Designing a nanobody against a cyclodeaminase/cyclohydrolase domain

The starting design is a nanobody modelled with all three CDR loops against a helical face of its target, a cyclodeaminase/cyclohydrolase domain-containing protein from unclassified Candidatus Omnitrophota. Every structure and binding outcome here is computed, and none is measured.

Target sequence: MKPFRNYSLSEYTRVLSLKVPAPGGGSAAAVTAALGAALLSMVANYSFGKTGSRVKERKIKDCLRTSEQLRRRFLALVDLDAKAYLNFVKTRGAAPAKRNAARRKAAEVPMEVCKLCYKAVQLSPKLVLYGNKNLICDVRVALELLVAAFNAARVNVEINR

Starting nanobody: EVQLVESGGGLVQTGDSLRLSCAASGSEDEVPMMAWFRQAPGKQRELVARVIFDIVTKYADFAKVRFTISRDTAKQTVYLQMSSLRPEDTAVYYCAVLQGIDDYWGQGTQVTVSS

Predicted complex (target, then binder):
């Protein structure tokens, strides 16, 4: 079975809608975060050659490097969330200590999504200040997606505490 | 740990304007999201407005026309300009920093609008 991050949008959303243990809301939060990071990368890519200085070009390049690292990590978390939940499901009938350990392990994924969303939004002031002014609306969209992903992932962190 | 200090509340007349301020301190990083909430006696706390850096704003329906949120990111200070105040705006107004796993709240500032 291929990783969920390799599904088409149609395949992923269909599987997400079914009565199956994975993918679920935490995986969907990671997809949402990946889309937000991708938009920040898009703004950075459209900003090259438009900044008017080499210093500004370097700042945009650093933003692009970071947003691409985050986009790739969010995509990995799509599948890590599903795996951690399935591993927790496998502890059904196990001793309470083993089940609780698996639950805490599963909570690490949404915790990382929250932390990385926080890191991603920090790129936005630089992109607005130094980047392509025609794409400020796409920075705004990215921020809304990253905040939504943060809040969605935080639900799972709070449930599994 | 983030500390929040609200100011600018008080007793005003219907139709007056009032500007609330909230300064955030104690964070090494620039805080991404600051917001104003309010709570009238016997009611649930409700969002008034929020801002992400100085880039994205969102308002409650009751606030869209009469209130303006703004932010000085260098000072880590958020403002709420309230115009055409009405008695139903009477509430404790809370400043919040909505970040990370924990949210931070101020102690609140009372706004009372008399007829």

Numbering is sequential along each chain, with no antibody scheme. In CDR1, P32 lies against target Y118 and V121, and E30 makes a backbone hydrogen bond to Q122. In CDR2, I52, F53, I55 and V56 cover a stretch of target that includes V121, P125, V128 and L143, while R50 forms a salt bridge with E144. In CDR3, Q99 meets target Y118, I101 touches M111 and V157, and D103 pairs with R154.

Every swap is in the nanobody. Each mutant is built on and compared with the current lead, the best design so far, which at first is the starting design.

1. Problem: What does D29L+I55Y+G100W, one swap in each CDR, do to the starting design?

Solution: It is predicted to impair binding. In the lead, D29 and G100 only graze the target, but I55 nestles against target S124, V128 and L143 and makes a backbone hydrogen bond to R140. The mutant has no reliable pose. Either new ring might crowd the interface, though no single swap can be blamed.

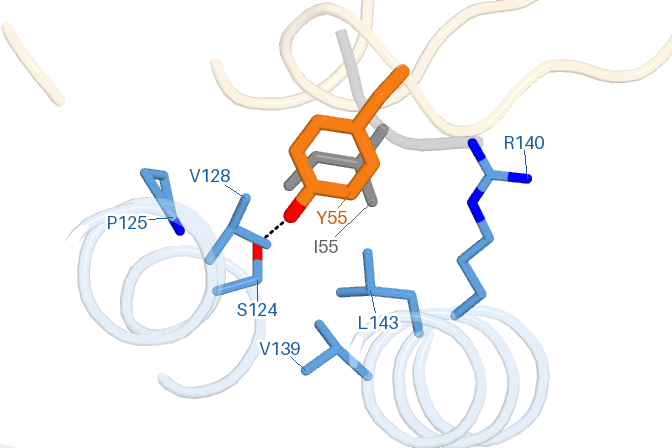
I55Y near target S124, V128, R140 and L143, with the old side chain gray, the new one orange and target residues blue. In every panel, a dashed line is a polar contact in that particular model; the discussion ignores those that don't recur across predictions.

2. Problem: How does R50K fare in CDR2?

Solution: The swap is predicted to impair binding. R50 forms a salt bridge with target E144, and with lysine the complex cannot be placed confidently. Charge alone seems insufficient: arginine reaches farther and offers a carboxylate several hydrogen-bond donors.

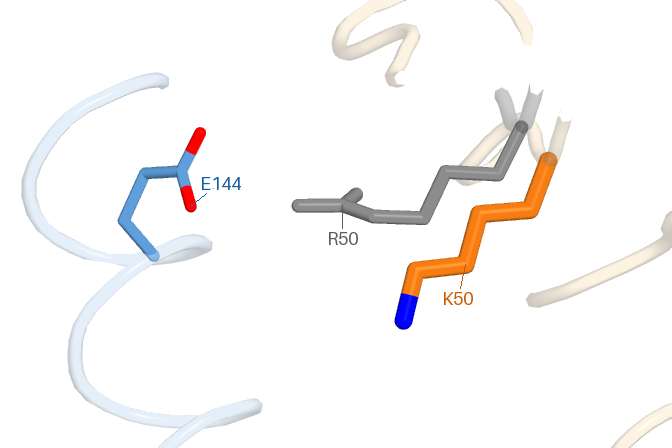
R50K beside target E144.

3. Problem: What follows from F53S+V56A, both in CDR2?

Solution: Together they are expected to impair binding. F53 covers target V121, Q122 and P125, while V56 leans on R140 and L143. No dependable pose emerges. Both replacements are smaller, so lost nonpolar contact is a plausible cause.

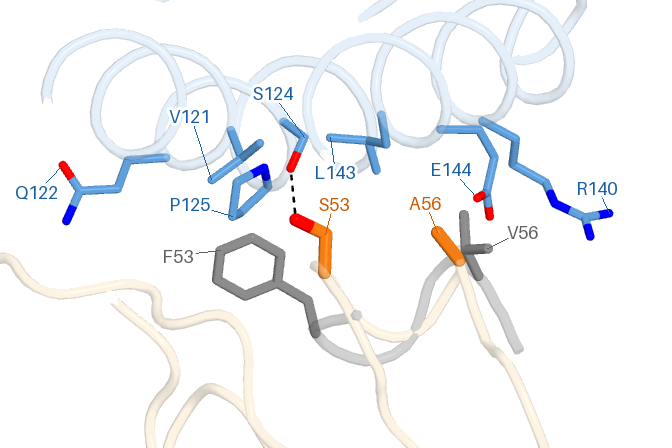
F53S+V56A with target V121, Q122, P125, R140 and L143.

4. Problem: Does I101V in CDR3 make a difference?

Solution: Yes, it is predicted to impair binding. I101 rests on target M111 and V157. Valine is just one carbon smaller, yet the mutant's placement is uncertain, suggesting that this hydrophobic patch needs the reach of isoleucine.

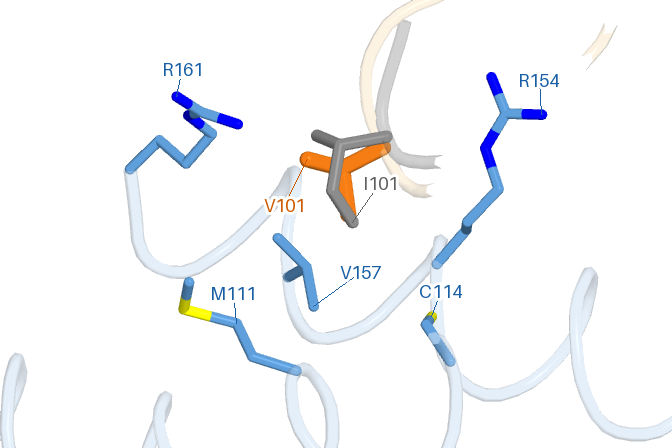
I101V near target M111, C114 and V157.

5. Problem: What happens with P32V+Q99R, in CDR1 and CDR3?

Solution: The prediction is impaired binding. Both original residues touch target Y118, with P32 also reaching V121 and Q99 adding a hydrogen bond to Y118. The mutant yields no trustworthy pose. Losing proline may loosen CDR1, or arginine may sit poorly beside nonpolar surface.

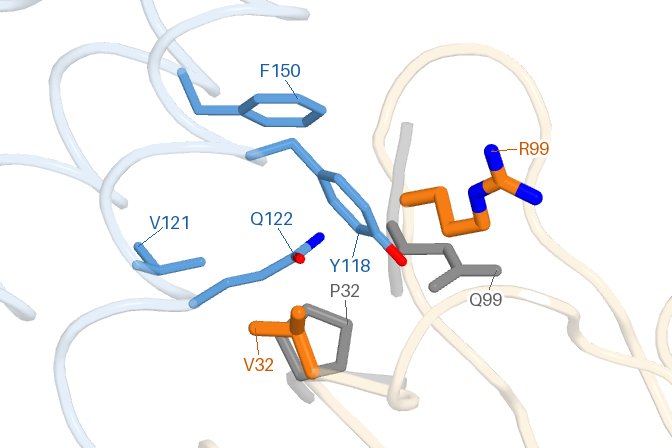
P32V+Q99R with target Y118, V121, Q122 and F150.

6. Problem: What does M33F do in CDR1?

Solution: It is predicted to improve binding greatly. M33 only brushes target V147, whereas F33 packs against Y118, V121 and V147. Nanobody I55 also gains contact with target P125, and I101 with F150, although Q99 loses its hydrogen bond and packing with Y118. The rigid ring probably fills hydrophobic space that methionine left open. M33F is carried forward in the current lead.

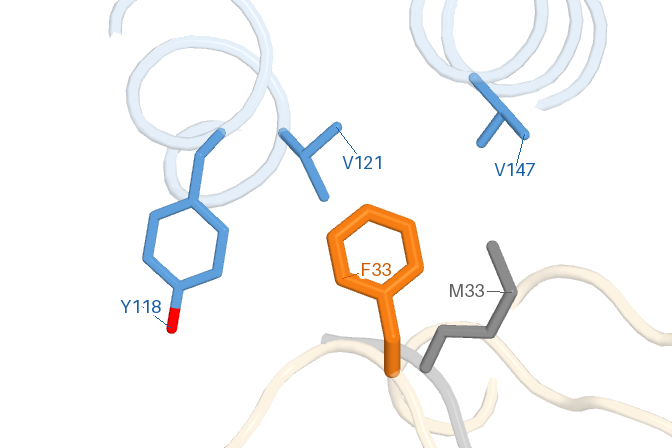
M33F among target Y118, V121 and V147.

7. Problem: How does the lead respond to P32Y+L98F, in CDR1 and CDR3?

Solution: The pair is predicted to impair binding severely. In the lead, P32 sits on target Y118 and L98 on F150. Aromatic partners might seem natural for those rings, but no convincing pose results. Added bulk or a less constrained CDR1 could be responsible.

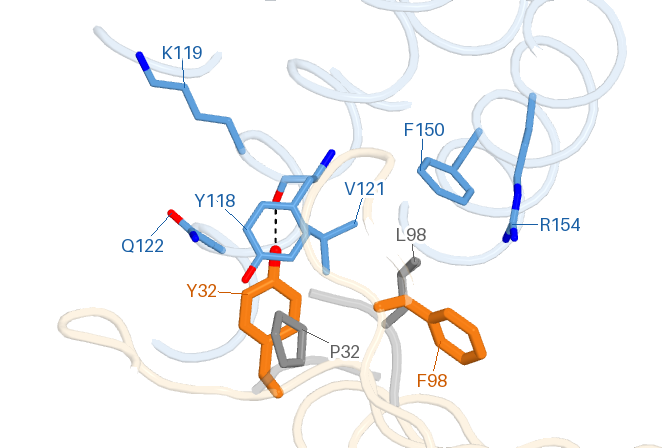
P32Y+L98F near target Y118, V121 and F150.

8. Problem: What is the effect of Q99W in CDR3?

Solution: Tryptophan is predicted to impair binding sharply. Q99 now hardly touches target Y118, so there is little direct contact to lose, yet the mutant cannot be positioned reliably. The large, rigid indole may not fit the available space.

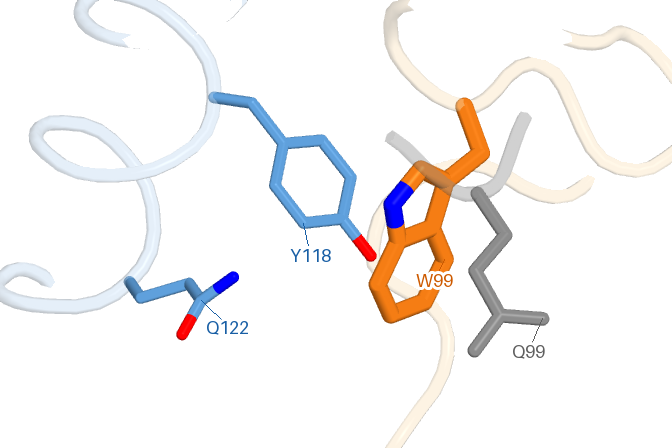
Q99W near target Y118 and Q122, with the mutant laid onto the earlier design's pose.

9. Problem: Where does I52T+I101L, in CDR2 and CDR3, leave the design?

Solution: It is expected to impair binding greatly. I52 contacts target L143, and I101 lies against M111, C114 and F150. The mutant's pose is unresolved. Threonine brings a hydroxyl to a nonpolar contact and leucine moves the side chain's branch point, and either might spoil the fit.

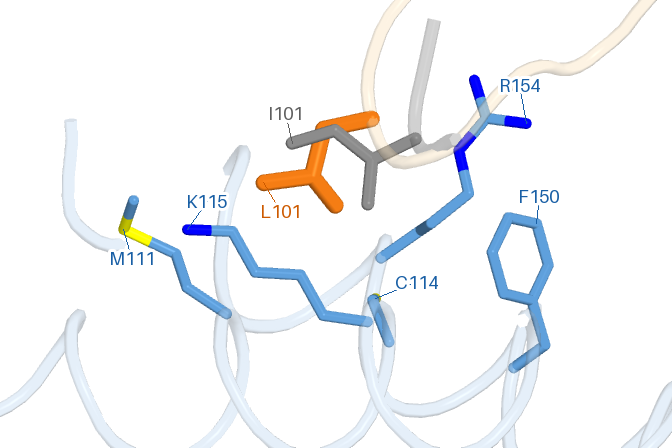
I101L with target M111, C114 and F150.

10. Problem: What comes of R50E+I55Q+L98M, spread over CDR2 and CDR3?

Solution: The trio is predicted to impair binding heavily. R50 pairs with target E144, I55 covers S124, P125, V128 and L143, and L98 touches F150. There is no credible new pose. Glutamate would face a like charge and glutamine would put an amide on largely nonpolar surface, but their effects cannot be separated from that of L98M.

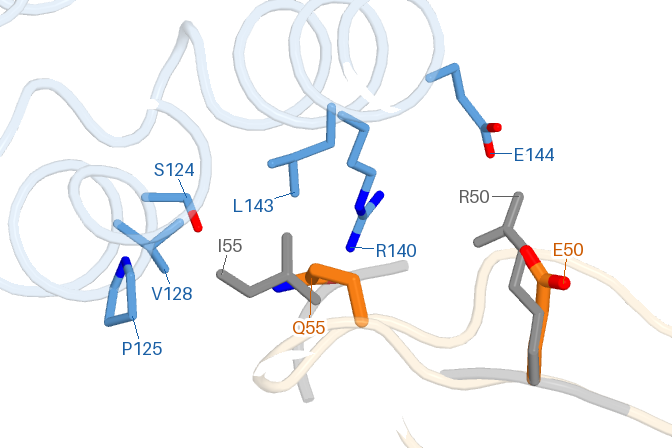
I55Q and R50E near target V128, L143 and E144, with the mutant laid onto the earlier design's pose.

11. Problem: How do the neighbouring CDR3 swaps G100T+I101W perform?

Solution: They are predicted to impair binding substantially. G100 only skims target Y118 and F150, while T100 packs on C114 and K115. W101 keeps target M111 and C114 and adds K115 and V157, but gives up F150. Nanobody I52 also gains target V147, and V56 gains E144. These mostly added contacts do not explain the result, a reminder that touching more need not mean fitting better.

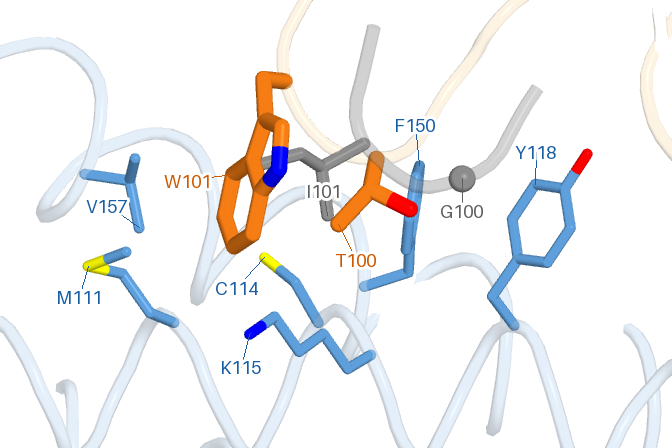
I101W and G100T with target M111, C114, K115, F150 and V157.

12. Problem: What does F53Y+V56N do in CDR2?

Solution: This mutant is predicted to improve binding. Y53 covers target V121, Q122 and P125 just as F53 does. N56 retains valine's packing on target R140 and L143 and adds hydrogen bonds to the R140 backbone and to E144, while nanobody I55 loses P125. An amide suits this polar edge and may explain the gain, although neither swap is tested alone. Both enter the current lead.

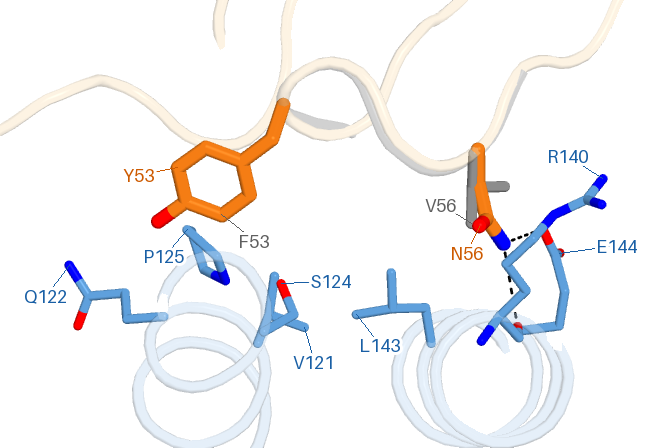
F53Y+V56N with target V121, Q122, P125, R140, L143 and E144.

13. Problem: How does F33H+Y53I, in CDR1 and CDR2, compare with the lead?

Solution: A large impairment of binding is predicted. F33 lies on target Y118, V121 and V147, and Y53 on V121, Q122 and P125. No firm pose is found for the mutant. Histidine is more polar and isoleucine lacks a flat face, so either may cover this surface less well.

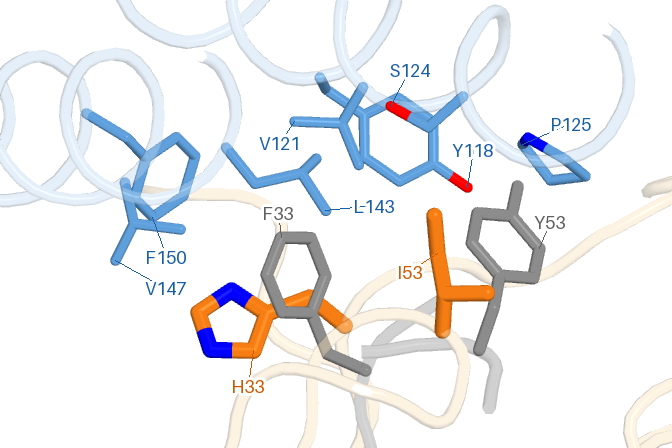
Y53I and F33H with target Y118, V121, P125 and V147.

14. Problem: What results from Y53F+Q99L+G100Y, in CDR2 and CDR3?

Solution: The combination is predicted to improve binding. Restoring F53 leaves that position's contacts unchanged. Q99 scarcely reaches target Y118, but L99 packs against Y118, V121, V147 and F150. Y100, replacing a glycine with little contact, rests on Y118 and makes a backbone hydrogen bond to R154.

The neighbours adjust: nanobody D29 gains target Y118, E30 regains its bond to Q122 and P32 regains V121, while F33 releases Y118 and V121 and L98 releases F150. Leucine appears to take over the hydrophobic centre, though this mutant cannot apportion credit. All three swaps go into the current lead.

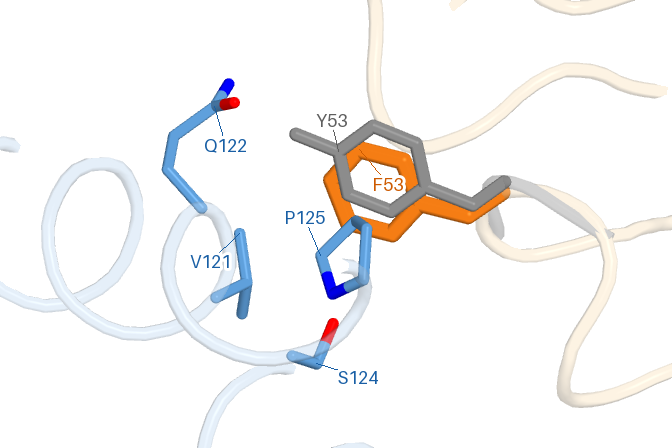
Y53F beside target V121, Q122, S124 and P125.

15. Problem: What happens with L99D in CDR3?

Solution: Aspartate is predicted to impair binding drastically. Where L99 fills the space among target Y118, V121, V147 and F150, D99 merely grazes Y118, F150 and R154. Nanobody F33 returns to Y118 and V121, and Y100 gains C114, but D29 leaves Y118 and the backbone bonds from E30 to Q122 and Y100 to R154 disappear. A short, charged side chain seems ill suited to this nonpolar site.

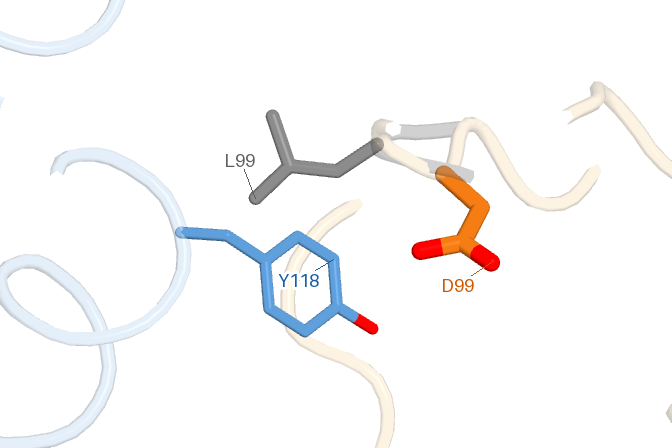
L99D near target Y118, with the old binder laid onto the new pose.

16. Problem: And what of L99Q, which restores the original residue?

Solution: It is predicted to impair binding greatly. Q99 replaces leucine's broad packing with a faint touch on target Y118. Nanobody F33 and L98 recover their earlier contacts, but D29 loses Y118, E30 its bond to Q122, and F53 loses V121. Glutamine is neutral, so charge is not the whole story at position 99. With Y100 present in both designs, this swap isolates the value of leucine in that setting.

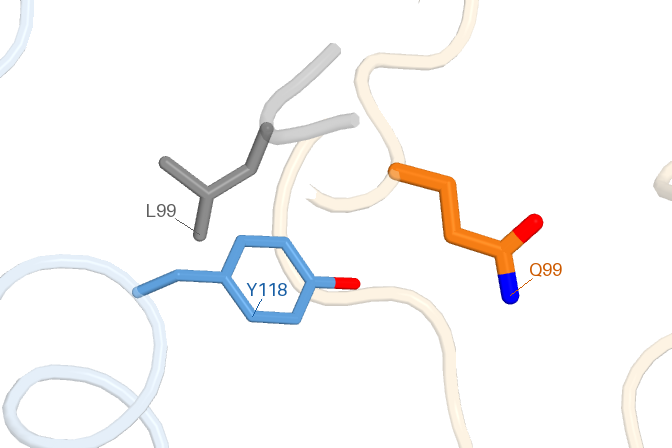
L99Q near target Y118, with the old binder laid onto the new pose.

The best design overall is mutant 14, which carries M33F+V56N+Q99L+G100Y relative to the start. It is predicted to bind far better than the starting design, and its interface is modelled with confidence.

Final nanobody: EVQLVESGGGLVQTGDSLRLSCAASGSEDEVPFMAWFRQAPGKQRELVARVIFDINTKYADFAKVRFTISRDTAKQTVYLQMSSLRPEDTAVYYCAVLLYIDDYWGQGTQVTVSS

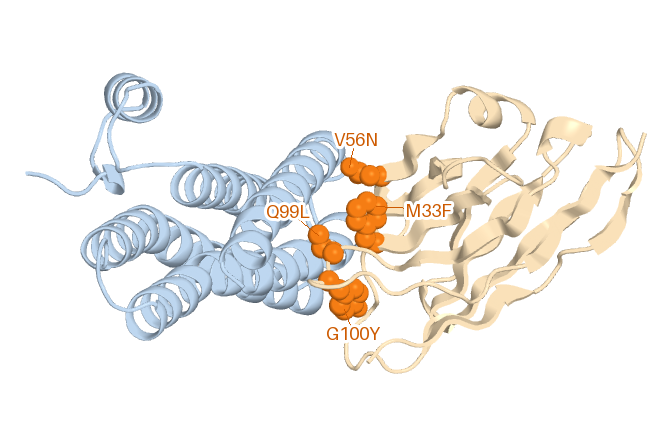
The final complex, with the target pale blue, the nanobody pale orange and side chains that differ from the start as orange spheres.

What does this target want from a binder? The predictions favor well-fitted nonpolar side chains over target Y118, V121, V147 and F150. Nanobody L99 and F33 have the clearest support, each from a single swap, with P32 and Y100 lying alongside on Y118. On one flank, the favored designs keep an aromatic ring at 53 over target P125 and isoleucines at 52 and 55 against L143. On the other, they keep I101 against target M111, C114 and V157.

Around that core, the predictions favor matched polar partners: nanobody R50 and N56 at target E144, D103 at R154, and D102 at R161. The evidence for N56 and Y100 comes only from combined swaps, and the two aspartates are never varied.

The predictions argue against aspartate, glutamine or tryptophan at 99, lysine at 50 and valine at 101. Less directly, they discourage replacing P32, making the CDR2 isoleucines polar, or putting tryptophan at 100 or 101.